The target is a cupin type-2 domain-containing protein from unclassified Alphaproteobacteria.

Target sequence: MRNKMMAAAAAAMVIAAGTALAQSGGVMAVSQGPNTQTYDIPPDSKPQTVIITTRAFKPGESASPHIHHGVELAEVISGTVEVYRKGQKPEIVKAGGSFLIPREAPHDARNIGTDDVQLAVTLVIDKGTAPRTPVDAAQLK

Starting minibinder: DDDNRRVEIDIIRRRDEDGNPIVELYIKRFKPLDPRILRRSLELVEALIPPDATVYIYVDDDDDI

A model of the two together, with the target as the first chain:
Amino acid sequence: MRNKMMAAAAAAMVIAAGTALAQSGGVMAVSQGPNTQTYDIPPDSKPQTVIITTRAFKPGESASPHIHHGVELAEVISGTVEVYRKGQKPEIVKAGGSFLIPREAPHDARNIGTDDVQLAVTLVIDKGTAPRTPVDAAQLK
Amino acid sequence: DDDNRRVEIDIIRRRDEDGNPIVELYIKRFKPLDPRILRRSLELVEALIPPDATVYIYVDDDDDI
């Protein structure tokens, strides 16, 4: 009963927010102080699942190399994470920062700091697919 | 995945018989998160909805919600 009431409240929040005039048709905007980053999320006719969750890493821990069958948007709530993407230099992201992983892009993330990392993660993936698919570390080259 | 705090919403995009855009949202899982994270993430979901779409919202009758 309580869980249904909370789900109904969440549905009401989505309806209220869904009247926003700033709809971008598949572009996510993430603000970091005076700067805004925008991320293209293709409008897709295929069913998708949005997963909103958190991930925690202790110092030295990593997500291990993987892909998603969709896009990942992550915001660093606390700590410092280093993001590894195929063919790119590592990117250091601190608390308040964010990063986006495109569909099918091999990547990893590691807590390179001395404090715990907490990420707020939004996945927009193909419905019915695994949220995370491990890949060989060689694919990050 | 009973202990993981997360929200799962299926988004299905279609058109009615007249070609008008429709978005169906199925709330599959709703386990409370930090309110600041939840609000921000729902704003991102809103960005996935075309402004001219008719939106239908369904709550899964699963006890895990």
């Amino acid at each position: 009963m309580r869980n249904k009431m909370m789900a109904a409240a969440a549905a009401a929040m989505v309806i209220a927010a869904g009247t926003a005039l700033a709809q971008s048709g598949g572009v996510m905007a993430v603000s970091q102080g005076p700067n805004t980053q925008t991320y293209d999320i293709p409008p897709d006719s295929k069913p998708q699942t949005v997963i909103i969750t958190t991930r925690a890493f202790k110092p030295g821990e990593s997500a291990s190399p993987h892909i998603h069958h969709g896009v990942e948007l992550a915001e660093v709530i606390s700590g410092t994470v280093e993001v590894y993407r195929k063919g790119q230099k590592p990117e250091i992201v601190k608390a308040g920062g964010s990063f986006l992983i495109p569909r099918e892009a091999p990547h990893d993330a590691r807590n390179i700091g001395t404090d715990d990392v907490q990420l707020a993660v939004t996945l927009v993936i193909d419905k019915g697919t695994a949220p995370r698919t491990p890949v060989d570390a060689a694919q990050l080259k | 995945d009973d202990d993981n705090r997360r929200v799962e919403i299926d988004i299905i995009r279609r058109r009615d018989e007249d070609g008008n855009p429709i978005v169906e949202l199925y709330i599959k899982r709703f386990k409370p998160l930090d309110p600041r994270i939840l609000r921000r993430s729902l704003e991102l979901v809103e960005a996935l909805i075309p402004p001219d779409a008719t939106v239908y919202i369904y709550v899964d009758d699963d006890d895990d919600i």

All structures and binding effects described here are predicted by computer, not measured in a laboratory.

Round 1: What do Phe30Tyr and Glu46Ala do together? The binder's loop residue Phe30 rests against target Met6, Ala7 and Ala10, and its helix residue Glu46 against target Ala17 and Gly18.

Prediction: The pair scores below the starting design, which remains the parent, the design that new edits build on. The binder shifts, and neither new residue keeps a steady contact. Lost packing may be the cost, though either edit could be responsible.

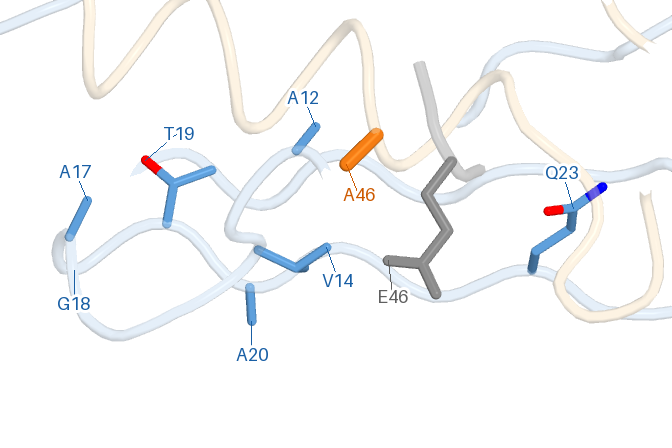
Glu46Ala, with the old side chain gray, the new one orange, and target residues including Ala17 and Gly18 blue. In every panel, a dashed line is a polar contact in that particular model; a bond that most other predictions lack is treated as absent in the text.

Round 2: How does Arg6Phe fare? Arg6, on the binder's first strand, leans on target Thr53.

Prediction: It is predicted to stabilize the complex and joins the parent. Phe6 packs against target Ile52, Thr53 and Thr54 and forms a backbone hydrogen bond with Ile52. The ring probably helps seat the binder's strand against the target's. In the adjusted pose, binder Asp10 also gains a salt bridge to target Lys127.

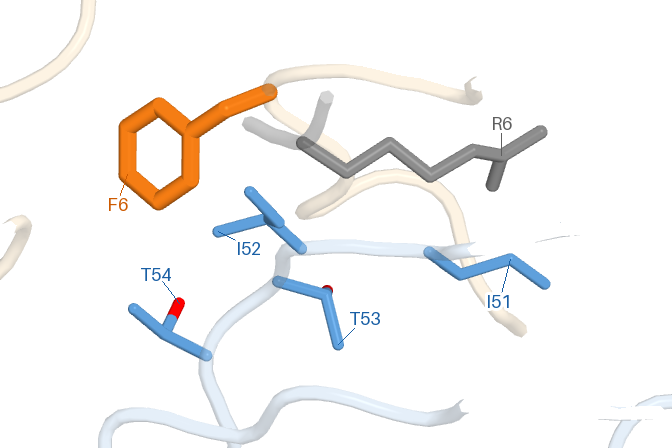
Arg6Phe beside target Ile51, Ile52, Thr53 and Thr54.

Round 3: What about Ala47Lys, where the binder's helix just grazes target Gly26 and Val27?

Prediction: This design is less likely to bind, by the model, and is dropped. Lys47 only brushes target Met28 and Ala29, so it seems to add bulk and charge without finding a partner.

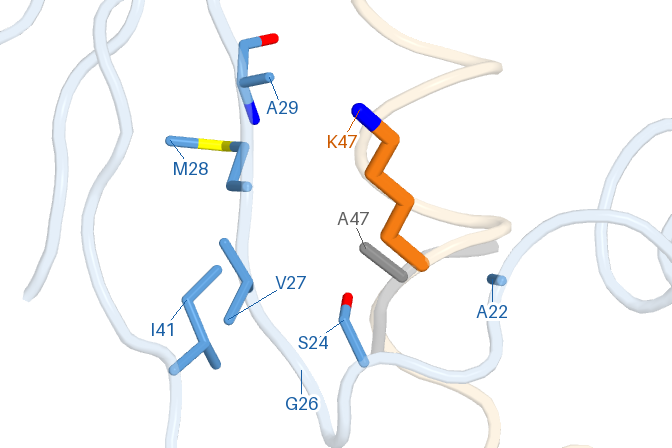
Ala47Lys near target Gly26, Val27, Met28 and Ala29.

Round 4: What happens with Asp2Leu and Glu46Tyr? Binder Asp2, in a loop, has no lasting contact, while Glu46 now touches target Ala11.

Prediction: The pair scores about level with the parent, which stays. Leu2 meets target Thr53 and Pro131, and Tyr46 meets target Ala17, Gly18 and Ala22. Binder Phe6 stops packing against target Ile52, perhaps offsetting those gains.

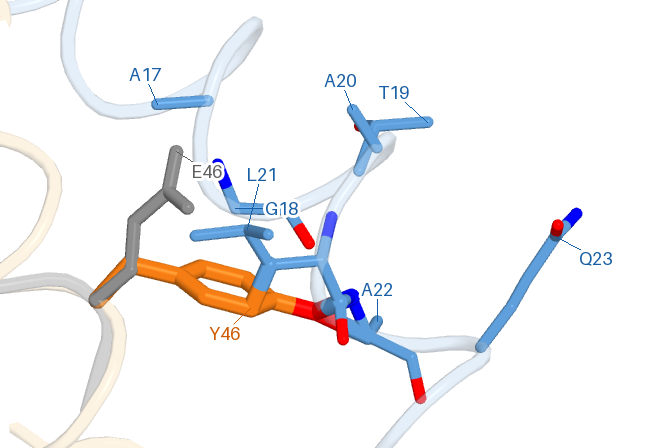
Glu46Tyr near target Ala17, Gly18 and Ala22.

Round 5: How do Phe6Thr and Glu8Lys affect the first strand? Phe6 covers target Ile52 through Thr54, and Glu8 lies against target Thr49.

Prediction: They are predicted to destabilize the complex greatly and are discarded. Lys8 still touches Thr49, and Thr6 hydrogen-bonds to Ile52 but loses the ring's packing. That suggests backbone pairing alone is not enough, although the charge reversal at position 8 may also hurt.

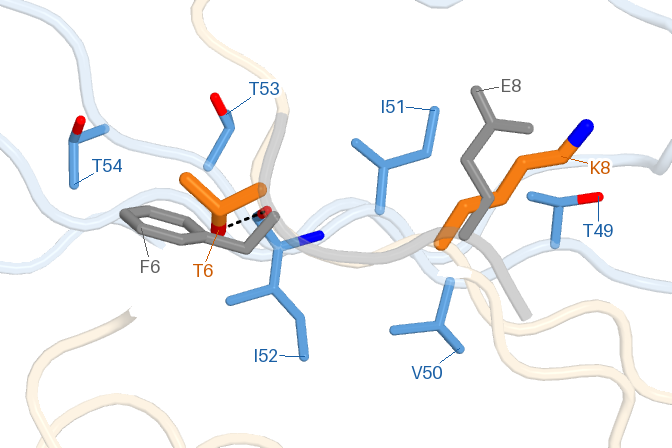
Phe6Thr and Glu8Lys along target Thr49 through Thr54.

Round 6: What does Arg40Ile do? Arg40, on the binder's helix, forms a salt bridge with target Glu75.

Prediction: It scores below the parent, so arginine stays. Ile40 still touches Glu75 but cannot pair with its charge, the likely reason for the drop.

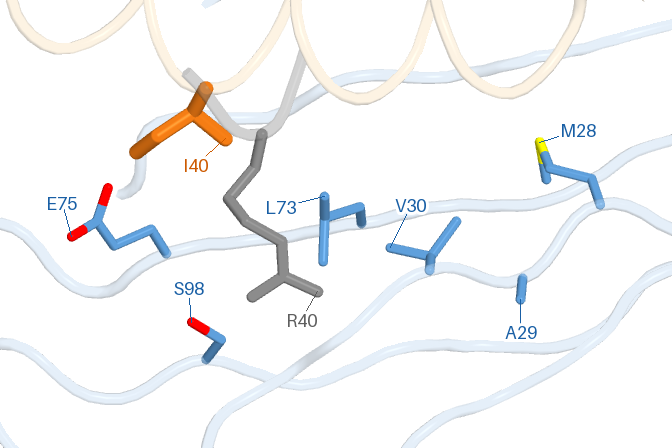
Arg40Ile near target Leu73 and Glu75.

Round 7: What comes of Asp10Phe with Leu33Phe? On the first strand, Asp10 hydrogen-bonds to target Thr49 and pairs with target Lys127. Loop residue Leu33 touches target Ile15.

Prediction: By the model, this design is far less likely to bind, and the parent stands. Phe10 only skims target Gln48 and Thr49, and Phe33 finds no steady partner. Losing Asp10's polar bonds is a plausible cause, but the loop edit could contribute.

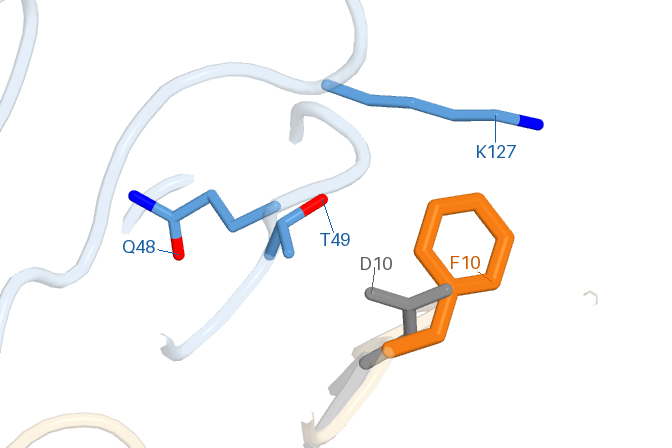
Asp10Phe with target Gln48, Thr49 and Lys127.

Round 8: How about Arg13Tyr and Glu24Asp? Arg13, on the first strand, hydrogen-bonds to target Gln48 and the backbone of target Asp44. Glu24, on the second, has no regular target contact.

Prediction: The pair scores above the parent, and both edits carry forward. Tyr13 settles against target Pro42 and Pro43, and binder Ile12 now reaches target Lys127. Aromatic rings pack well on proline, and Asp24 makes no steady contact, so tyrosine is the likelier contributor, though this round cannot separate them.

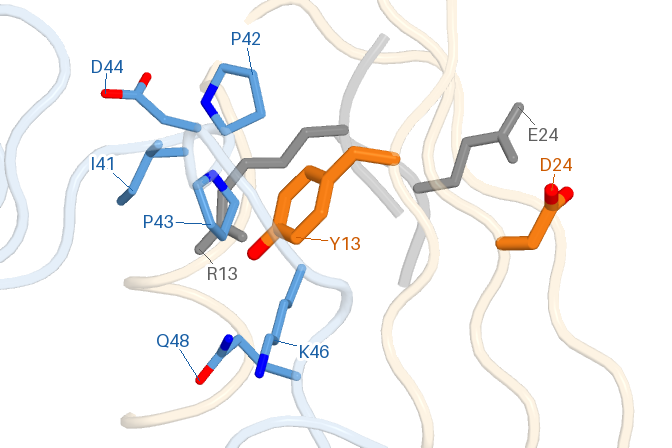
Arg13Tyr and Glu24Asp, with target Pro42, Pro43, Asp44 and Gln48.

Round 9: What follows from Asp10Asn and Tyr13Leu? Asp10 engages target Thr49 and Lys127, while Tyr13 lies on the two target prolines.

Prediction: The design scores far below the parent and is set aside. Asn10 keeps the hydrogen bond to Thr49 but loses the salt bridge, and Leu13 merely grazes target Asp44 and Ser45. Both the missing charge and the missing ring may matter.

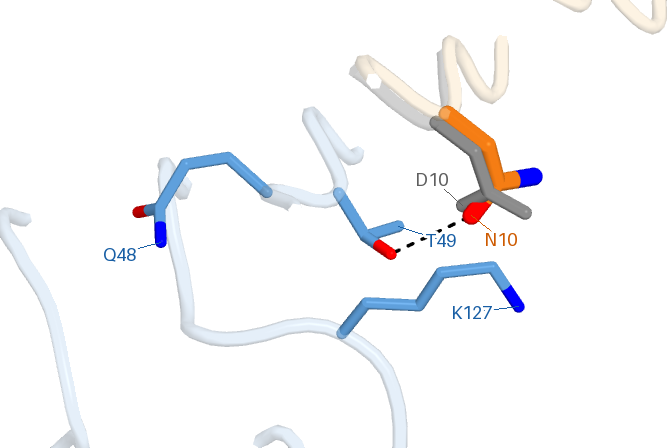
Asp10Asn near target Thr49 and Lys127, with the old binder laid onto the new pose.

Round 10: How does the helix take Ile37Tyr and Val45His? Ile37 contacts target Ala120, and Val45 contacts target Val50.

Prediction: The edits are predicted to destabilize the complex, and neither is kept. Tyr37 reaches target Ile77 as well as Ala120, while His45 leaves Val50 for target Val14. Binder Ser41 also loses target Ile52. Larger, more polar side chains may fit poorly against these hydrophobic strand residues.

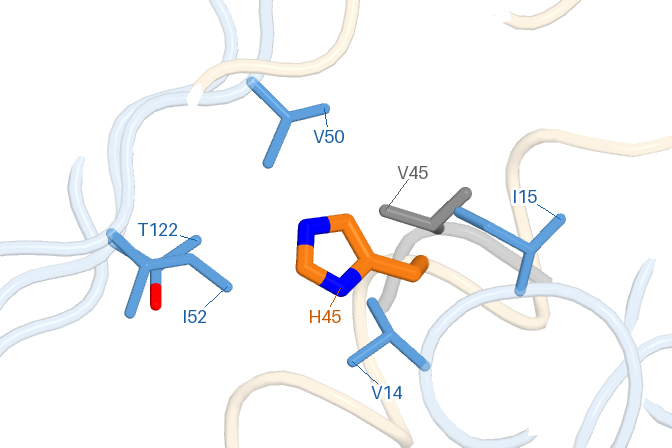
Val45His near target Val14, Val50 and Ile52, with the old binder overlaid on the new pose.

Round 11: What about Arg29Ile with Ile37Val? Arg29, on the second strand, has no consistent target partner, and Ile37 sits against target Ala120.

Prediction: This design is more likely to bind, by the model, and becomes the parent. Val37 packs against target Ile52, while Ile29 still lacks a steady contact. A smaller residue may let the helix settle differently, but other contacts are lost, and neither edit can be credited alone.

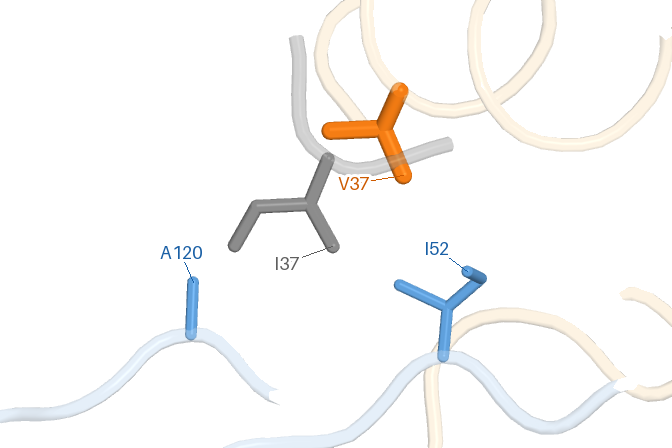
Ile37Val with target Ile52 and Ala120.

Round 12: What do Leu44Val and Ala47Lys do on the helix? Leu44 touches target Leu21 and Val124. Ala47 now also touches Leu21, and its backbone hydrogen-bonds to target Gln23.

Prediction: They score below the parent and are dropped. Val44 moves to target Val50 and Thr122, and Lys47 to target Met28 and Ala29. Binder Tyr13 comes off both prolines, so some of the cost may arise away from the edits.

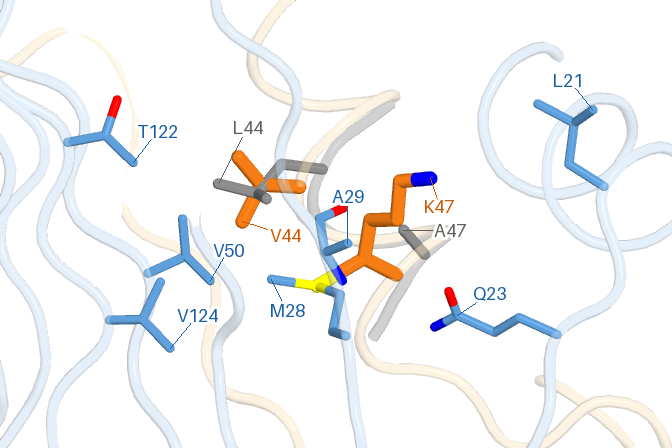
Leu44Val and Ala47Lys among target Leu21, Gln23, Met28, Val50 and Val124.

Round 13: How does Ala47Lys fare alone in this parent, where the alanine meets target Leu21 and Gln23?

Prediction: It is predicted to destabilize the complex strongly, so alanine stays. Lys47 makes only glancing contact with target Ala17, and binder Leu44 loses Leu21 as well. As in round 3, a long, charged side chain appears to suit this spot poorly.

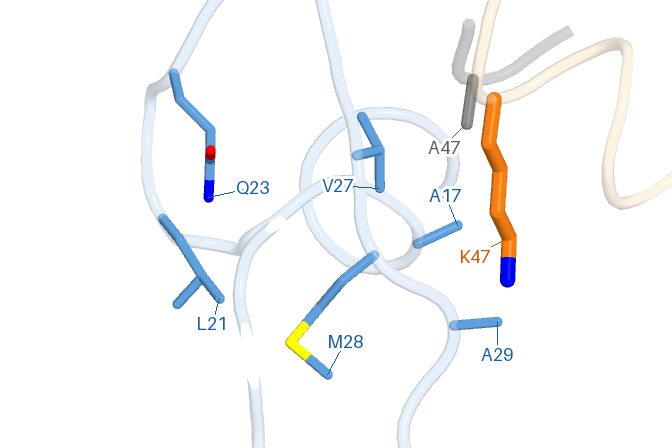
Ala47Lys near target Ala17, Leu21 and Gln23.

Round 14: What is the effect of Tyr13Ile, at the strand position that rests on target Pro42 and Pro43?

Prediction: Binding becomes far less likely, by the model, and the edit is discarded. Ile13 touches target Asp44 instead of the prolines. A new salt bridge from binder Arg15 to Asp44 does not compensate, suggesting that a branched side chain cannot replace the flat ring.

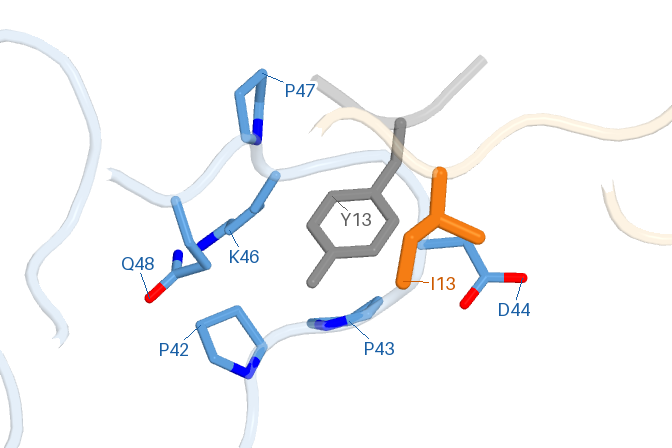
Tyr13Ile beside target Pro42, Pro43 and Asp44.

Round 15: What happens with Ile11Val and Glu46Ala? Ile11, on the first strand, pairs its backbone with target Gln48, while Glu46 hardly reaches target Gln23.

Prediction: The pair scores far below the parent and is not kept. Val11 preserves the backbone bond, and Ala46 packs against target Ala17, Gly18 and Leu21. These local contacts look harmless, but the shifted pose takes binder Tyr13 off both prolines, which may explain the fall.

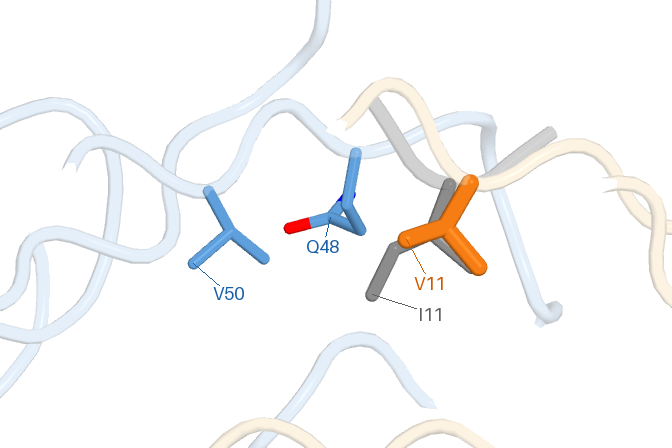
Ile11Val with target Gln48 and Val50.

Round 16: What does Tyr13Leu do by itself, replacing the ring that contacts target Pro42 and Pro43?

Prediction: It is predicted to destabilize the complex greatly, and tyrosine remains. Leu13 holds no steady target contact. With isoleucine faring similarly, hydrophobicity alone seems insufficient here, and tyrosine's shape or reach probably matters.

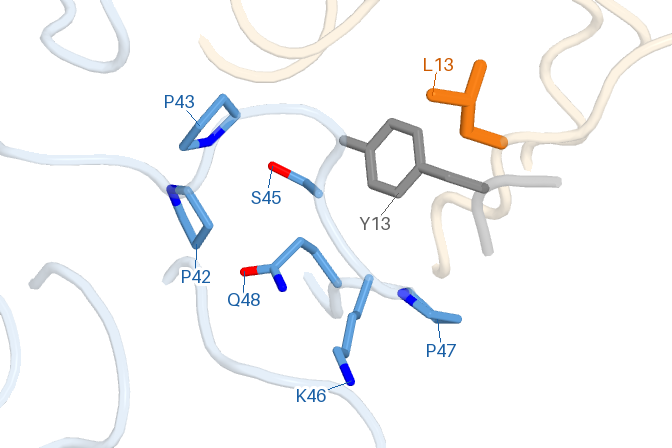
Tyr13Leu near target Pro42, Pro43 and Ser45.

Round 17: How does Glu46Ala fare alone, with the glutamate lightly touching target Gln23?

Prediction: It scores below the parent, which is retained. Ala46 has no lasting contact, and the overall pose holds. Binder Tyr13, Arg40 and Leu44 each lose some packing, but the contacts at position 46 do not explain the result.

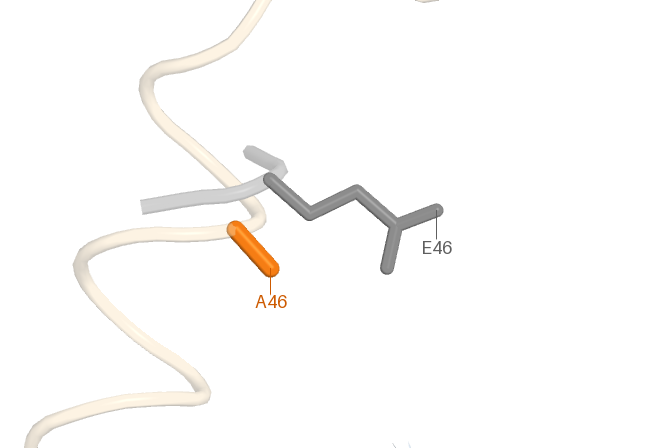
Glu46Ala, with no target residue close enough to draw.

Round 18: What about Ile11Val with Arg40Ile? Ile11 shares a backbone bond with target Gln48. Arg40 bridges to target Glu75 and lies against target Val14 and Ile15.

Prediction: The design is less likely to bind, by the model, and the parent stays. Val11 keeps its bond, while Ile40 touches target Leu73 and Glu75 without a salt bridge. That loss probably hurts, as in round 6, and binder Tyr13 also leaves the prolines.

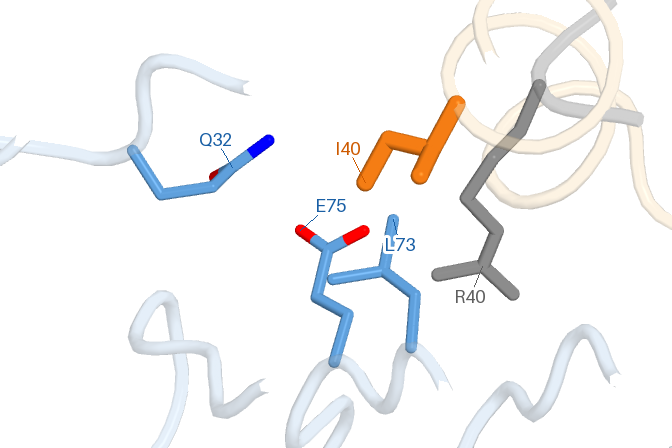
Arg40Ile near target Leu73 and Glu75, with the old binder laid onto the new pose.

Round 19: What does Tyr58Asn do? Tyr58, on the binder's third strand, rests against target Arg2.

Prediction: It scores about the same as the parent and is not adopted. Asn58 has no steady target contact, so the packing against Arg2 appears to contribute little.

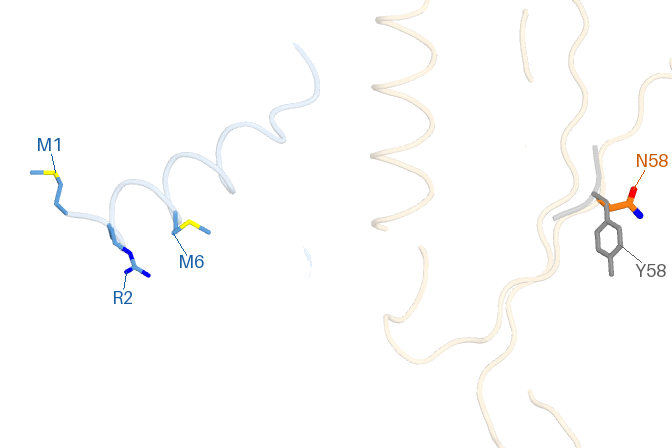
Tyr58Asn with target Met1, Arg2 and Met6.

The best design is the parent from round 11, which carries Arg6Phe, Arg13Tyr, Glu24Asp, Arg29Ile and Ile37Val. By the model, it is far more likely to bind than the starting design, and its interface is predicted with confidence.

Final sequence: DDDNRFVEIDIIYRRDEDGNPIVDLYIKIFKPLDPRVLRRSLELVEALIPPDATVYIYVDDDDDI

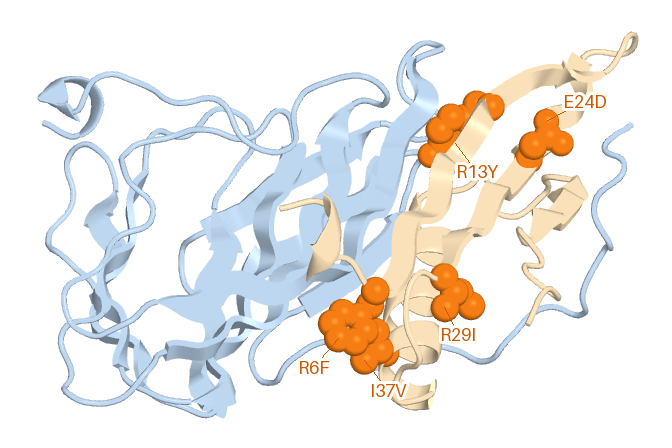
The final complex, with the target pale blue, the binder pale orange, and side chains that differ from the start as orange spheres.

The predictions favor a binder that pairs one strand with the target's backbone at Gln48, Val50 and Ile52, and has an aromatic residue toward each end of that strand. Binder Phe6 packs against target Thr54 and is the only edit shown to help on its own. Binder Tyr13 lies on target Pro42 and Pro43, where leucine and isoleucine both score far lower. Between them, binder Asp10 seems worth keeping for its bonds to target Thr49 and Lys127, although it is only ever edited alongside another residue.

On the binder's helix, the predictions favor arginine at 40, opposite target Glu75, and a small alanine at 47, beside target Leu21 and Gln23. Paired edits point more tentatively to valines at 37 and 45, against target Ile52 and Val50, and to leucine at 44, against target Leu21 and Val124. Binder positions 2 and 58 appear more tolerant.

The edits to avoid, by the model, are an aliphatic residue at binder position 13, isoleucine at 40, alanine at 46 and lysine at 47. Removing the ring at 6 or the charge at 10, or shortening Ile11, also looks risky. Because most edits shift the pose, a new contact is best judged by whether the aromatic packing and the two salt bridges survive it.